The target is a DUF1064 domain-containing protein from Stenotrophomonas.

Target sequence: MNKTEARYAQYLDALKTAGEVDWWAFESVKLRLAKRAWFTVDFVVRYVDGHIELHEVKGRKGERYWAEEDAKLKVKFAAESFPFWRVKVVWPGAGGVWREELF

Starting minibinder: QIEELVNKIKKLLLEKFPDAIVYIDVKKDDDDYYYFYIVVNLKDGGKPDLDDDDDEDLFDKIEEEVSNFSDDDYIKFIIFFLQKGNDFKFVR

The two are predicted to dock like this:
């Protein structure tokens, strides 16, 4: 777990204390995207209403995030192949506010 | 034949994670698509994560066994769930 992921885990714990998140886990879901193409998601998050999201953490780049082209492709494949889960990229914004992009 | 495949997959997972508890659920829909849900419970005690580069050989070997069982076009998805100390519950 890198520093940005560790900070996101702390944020998820704050959401648990606030009663928004039921539980979360780090690197606990591995998906087959295609033949010989696997994706281990940074975070799986279950909200108190029971819905599940997959959150991929990225570092900040300006007002957005930085990601390699293959990393973005994996997130897009995951969102399309597993439509029963919401797949998001999350990154730290200005002022320590977490930002997100739904795929 | 599915029982034999499940046992082969369990054997491969237990070679990597000898103290794990493995549950495998294979569903088949009306169009003959297969859905694989595989749970690996590493018990409390700080077992390693699945995010090691060497782990891709394990998952490719498991995919090879699945491909020997069914045409790849009929494999809808394969999802692995890893648990470390807390119960991970499926949500349909």
């Amino acid at each position: 777990m890198n520093k940005t992921e560790a900070r996101y885990a702390q944020y998820l714990d704050a959401l648990k204390t606030a009663g928004e998140v039921d539980w979360w886990a780090f690197e606990s879901v591995k998906l087959r995207l295609a033949k010989r193409a696997w994706f281990t998601v940074d975070f799986v998050v279950r909200y108190v209403d029971g819905h599940i999201e997959l959150h991929e953490v990225k570092g900040r780049k300006g007002e957005r995030y930085w990601a390699e082209e293959d990393a973005k492709l994996k997130v897009k494949f995951a969102a399309e192949s597993f439509p029963f889960w919401r797949v998001k990229v999350v990154w730290p914004g200005a002022g320590g506010v977490w930002r997100e992009e739904l795929f | 034949q599915i029982e034999e495949l499940v046992n082969k997959i369990k054997k491969l997972l237990l070679e990597k994670f000898p103290d794990a508890i493995v549950y495998i659920d294979v569903k088949k829909d009306d169009d003959d698509y297969y859905y694989f849900y595989i749970v690996v419970n590493l018990k409390d005690g700080g077992k390693p994560d699945l995010d090691d580069d060497d782990d891709e050989d394990l998952f490719d070997k498991i995919e090879e066994e699945v491909s020997n069982f069914s045409d790849d076009d009929y494999i809808k998805f394969i999802i692995f769930f890893l648990q470390k100390g807390n119960d991970f519950k499926f949500v349909r």

All structures here were modeled rather than measured, so every effect on binding is a prediction.

## Round 1: I75->Q

I75, on the binder's third strand, only grazed target R32. Glutamine there brought a large predicted loss, and no reliable pose emerged. So slight a contact explains little; the isoleucine may have supported the binder's own fold.

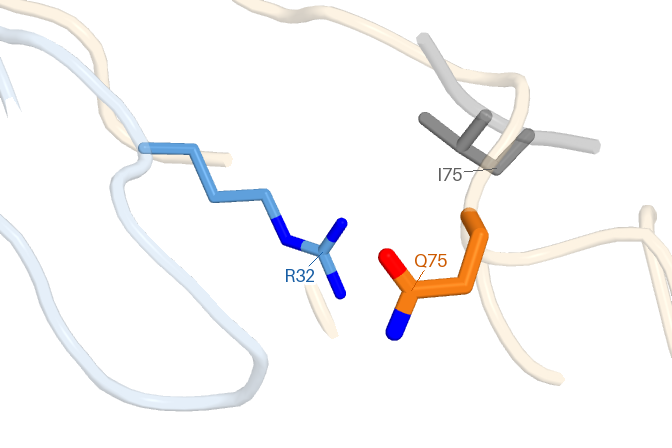
I75->Q on the baseline pose near target R32, with the old side chain gray, the new one orange and target residues blue. Only one of the repeated predictions is pictured each time, with dashes for its possible hydrogen bonds; the text goes by what most predictions agree on, which may be fewer bonds.

## Round 2: D51->N

Binder loop residue D51 lay against target E27, pairing like charges. With asparagine, predicted affinity was essentially unchanged, and the baseline stood. N51 hydrogen-bonded to E27, but relieving the repulsion apparently mattered little.

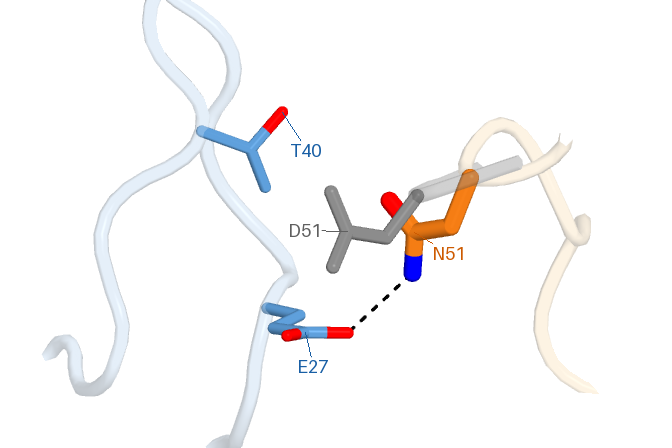
D51->N with target E27 and T40.

## Round 3: F80->Y

F80, in binder strand 3, paired its backbone with target K30 and packed against W38. Predicted affinity fell sharply. The pose shifted, Y80 met target W85 instead, and binder D60 lost its hydrogen bond to W38. The hydroxyl may not have fitted the original arrangement, and new salt bridges to target R32 and R36 did not compensate.

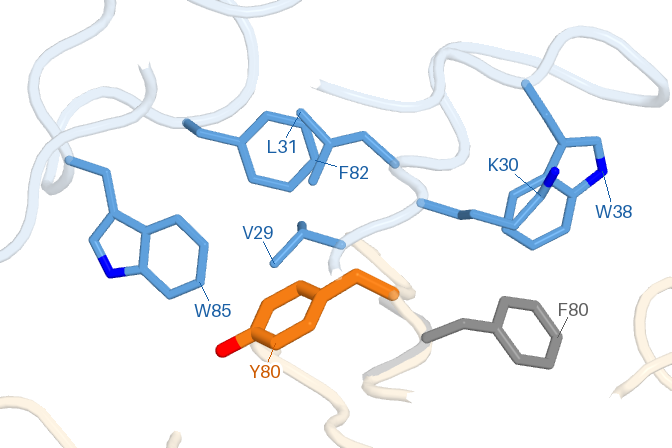
F80->Y with target V29, K30, L31, W38, F82 and W85.

## Round 4: E63->D + F77->L + D87->H

E63, in binder helix 2, formed a salt bridge with target R32 and touched K35, R36 and W38. Binder F77 rested on target F82 and F84, while loop residue D87 had no steady partner.

The combination left predicted affinity about level and was not kept. D63 preserved the salt bridge, and H87 brushed target W23 and R46. The pose shifted: L77 took over backbone pairing with R32 from I78, and binder Y35 reached target F82 and F84. Gains and losses may have cancelled.

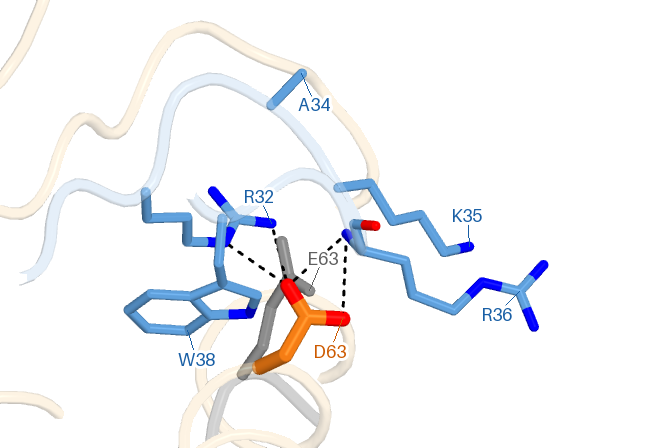
E63->D with target R32, A34, K35, R36 and W38.

## Round 5: I78->D

Binder I78 paired its backbone with target R32 and packed against R32 and W38. The aspartate variant was predicted to bind far more weakly and had no dependable pose. Despite the nearby arginine, a carboxylate probably suited neither the strand nor the tryptophan surface.

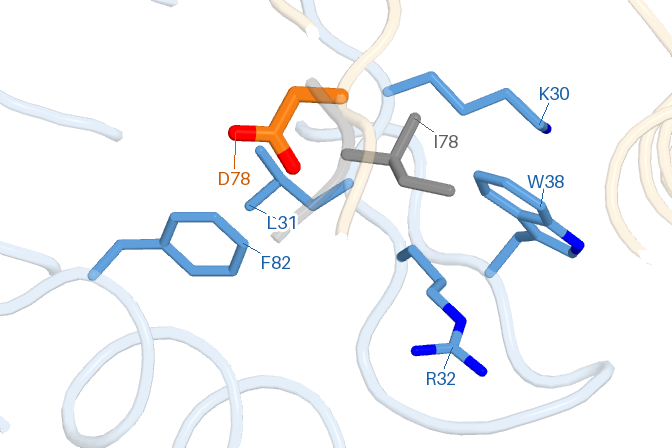
I78->D on the baseline pose, with target K30, L31, R32, W38 and F82.

## Round 6: I78->W

Tryptophan went into the same site against target R32 and W38. The predicted loss was again large, with the pose unresolved. Hydrophobicity alone seemed insufficient: this position probably needed isoleucine's compact, branched shape.

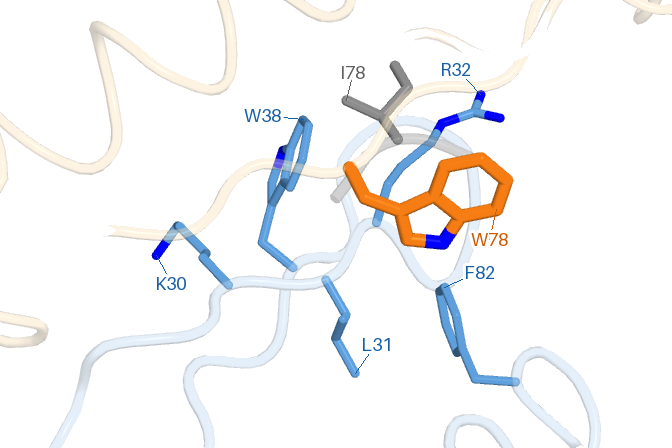
I78->W on the baseline pose, with target K30, L31, R32, W38 and F82.

## Round 7: F77->K

The ring of binder F77 lay on target F82 and F84. Lysine was predicted to weaken binding greatly, leaving no credible pose. A flexible, charged chain was probably a poor partner for this aromatic patch.

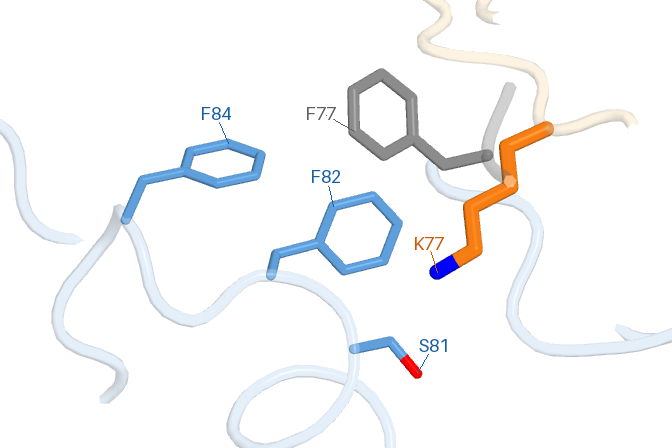
F77->K on the baseline pose, with target S81, F82 and F84.

## Round 8: F59->Y + I75->R + L82->F

Binder F59, in helix 2, packed against target K30 and W38, I75 grazed R32, and loop residue L82 hydrogen-bonded to S28 through its backbone. Predicted affinity dropped steeply, and the complex could not be placed reliably. Round 1 made position 75 a suspect, but the replacements could not be separated.

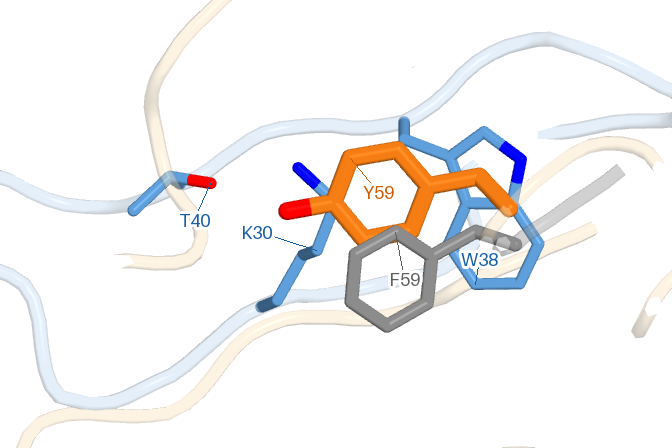
F59->Y on the baseline pose, with target K30, W38 and T40.

## Round 9: S67->T

S67, in binder helix 2, had no consistent contact with the target. Predicted affinity increased with threonine, and this design became the baseline. T67 only brushed target R32, too little to explain the gain, though its methyl group may have improved local packing.

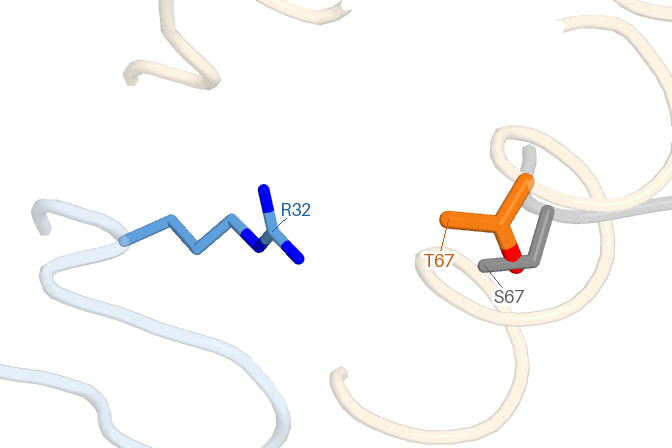
S67->T with target R32.

## Round 10: I75->V + D87->H + K89->I

In the binder, I75 lightly touched target R32, D87 had no stable partner, and loop residue K89 lay against target W23. Together the replacements gave a large predicted loss. Without a trustworthy pose, no contact could be blamed.

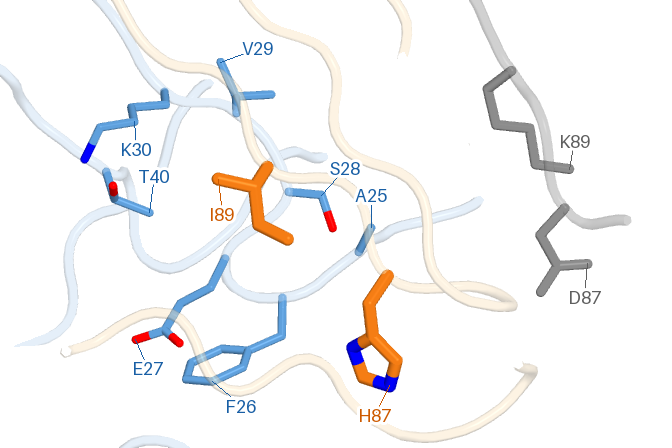
K89->I and D87->H on the baseline pose, with target A25 through K30 and T40.

## Round 11: D87->H

Binder D87, which made no lasting target contact, was now replaced alone. Predicted affinity was much lower. The binder adopted a different pose, with H87 against target W23. This replacement could have sufficed for the loss in round 10, perhaps by altering the loop's conformation.

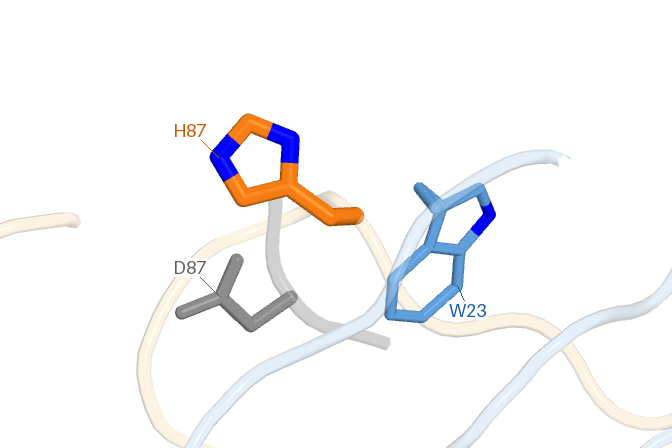
D87->H near target W23, with the old binder laid onto the new pose.

## Round 12: L82->I

Binder L82 packed on target S28 and paired with its backbone. The isomer was predicted to bind much more weakly. I82 paired with target K30 instead and touched W38, while binder F59 and D60 lost contacts with K30, R36 and W38. Branching closer to the backbone may have encouraged the strand to slip out of register.

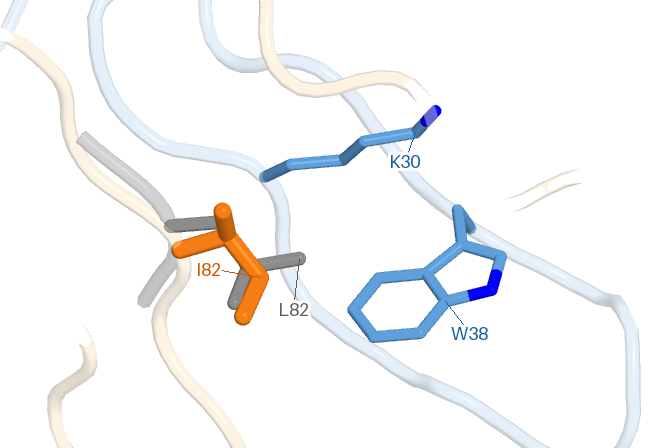
L82->I near target K30 and W38, with the old binder laid onto the new pose.

## Round 13: E63->D + F80->Q + K89->I

Binder E63 held the salt bridge to target R32, F80 paired with K30 and packed on K30 and W38, and K89 touched W23. The result was a predicted gain, and all three replacements entered the baseline.

D63 kept the salt bridge, Q80 lay on target V29, and I89 packed against V29, I52 and W85, adding a backbone hydrogen bond to W85. Strand 3 moved by one residue, so binder F77, I79 and F81 now paired with target R32, K30 and S28. Binder Y35 gained the target's S81 backbone and its F82 and F84 rings, although D60 and D72 lost contacts. Better hydrophobic coverage plausibly helped, but no single replacement could be credited.

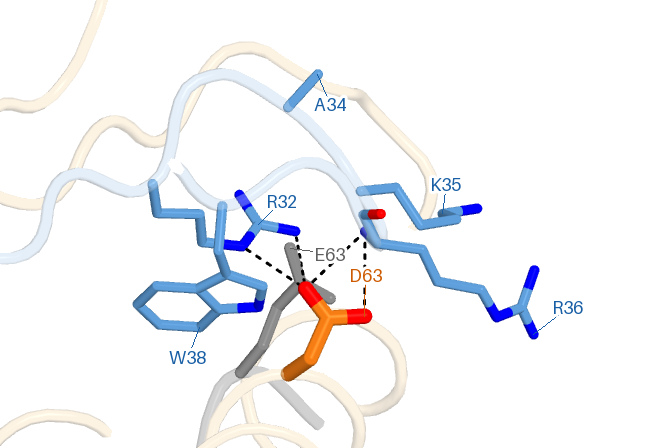
E63->D with target R32, A34, K35, R36 and W38.

## Round 14: D87->H

In the new baseline, binder D87 just reached target W23. Predicted affinity decreased with histidine. H87 skimmed target W23 and R46, while binder K47, L50 and Q83 lost contacts with E27 and S28. As in round 11, the effect was probably indirect.

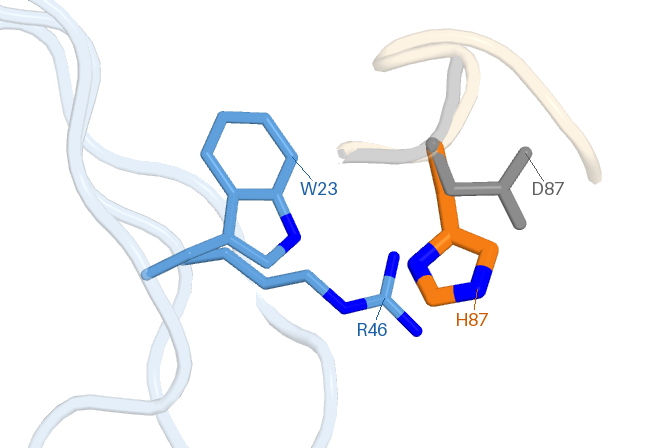
D87->H with target W23 and R46.

## Round 15: F77->Y

Binder F77 now paired with the backbone of target R32 and packed against R32 and W38. Adding a hydroxyl produced a large predicted loss. Y77 retained those contacts, but binder K47 came away from target E27 and S28. The hydroxyl may have disturbed packing, though the local contacts did not explain so large an effect.

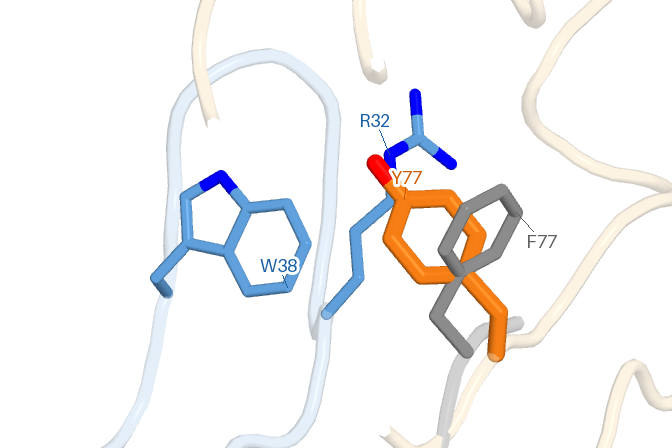
F77->Y with target R32 and W38.

## Round 16: F77->L + N86->E + D87->H

Binder F77 sat against target R32 and W38, while N86 and, marginally, D87 touched W23. This set was predicted to weaken binding severely and yielded no convincing pose. H87 had already been unfavorable alone; what the other two added was unknown.

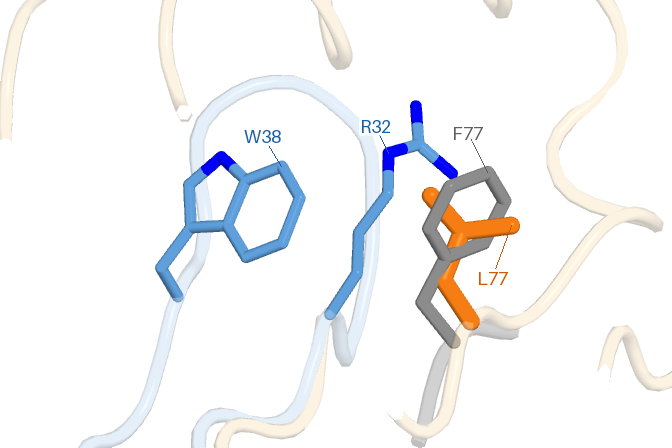
F77->L on the baseline pose, with target R32 and W38.

## Round 17: Y35->F + K47->N + F59->D

Y35, in binder strand 2, hydrogen-bonded to the target's S81 backbone and packed on F82 and F84. Binder K47 engaged target E27 and S28, and F59 covered K30 and W38.

Predicted affinity was far lower. F35 barely reached target S81, and N47 had no steady contact. D59 gained a salt bridge to target R32 and hydrogen bonds to R36 and W38, but these apparently could not offset the packing and hydrogen bonds lost across the three sites.

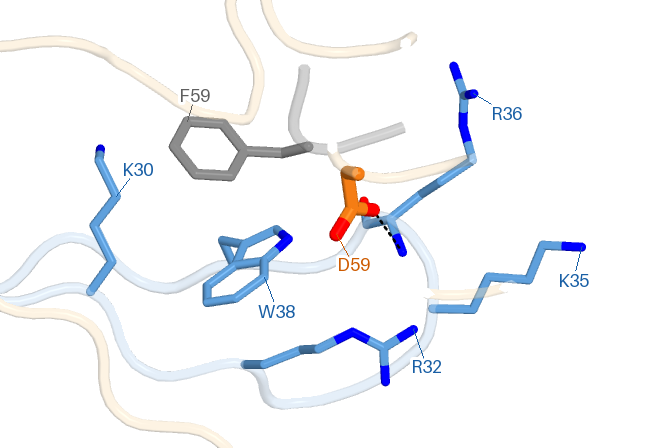
F59->D with target K30, R32, K35, R36 and W38.

## Round 18: K76->G

K76, in binder strand 3, hydrogen-bonded to target S81 and the L33 backbone, and packed against L33, S81 and F82. With glycine, predicted affinity decreased markedly. G76 merely grazed target R32 and F82, and binder K47 lost its hold on E27 and S28. Removing the side chain probably cost an anchor and loosened the strand.

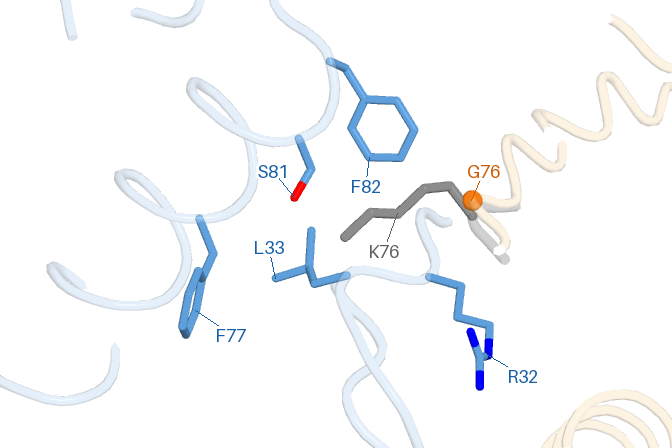
K76->G with target R32, L33, F77, S81 and F82.

## The resulting design

The best design came from round 13 and carried E63->D + S67->T + F80->Q + K89->I. It had a confidently modeled interface and was predicted to bind far more tightly than the start.

Final sequence: QIEELVNKIKKLLLEKFPDAIVYIDVKKDDDDYYYFYIVVNLKDGGKPDLDDDDDEDLFDKIDEEVTNFSDDDYIKFIIQFLQKGNDFIFVR

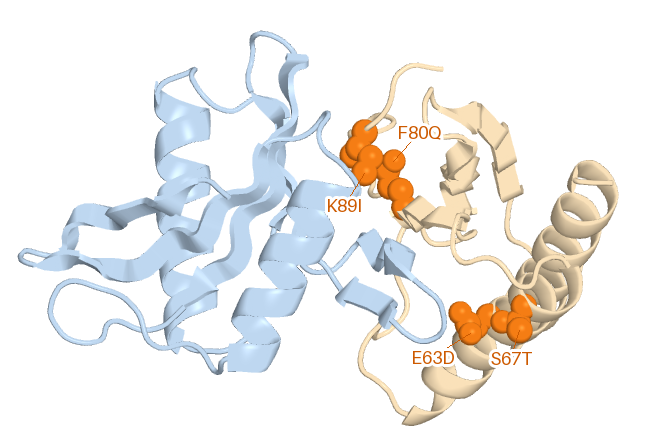
The final complex, with the target pale blue, the binder pale orange and side chains that differ from the start as orange spheres.

The predictions favor a binder strand paired with target S28, K30 and R32, with hydrophobic side chains on both faces. On one face, binder F77 and I79 join helix residues F59 and I62 around target W38. On the other, I78 covers target L31, F82, F84 and W85, with Y35 on the two phenylalanines and I89 against V29, I52 and W85. Around this core, the models favor acidic residues at binder 63 and 73 for target R32, threonine at 67, and a lysine at 76 reaching target L33 and S81.

The predictions argue against lysine or tyrosine at binder 77, aspartate or tryptophan at 78, glutamine at 75, glycine at 76 and histidine at 87. Even the conservative F80->Y and L82->I shifted the earlier pose with large predicted losses, so a new contact should be weighed against what it does to the strand's register.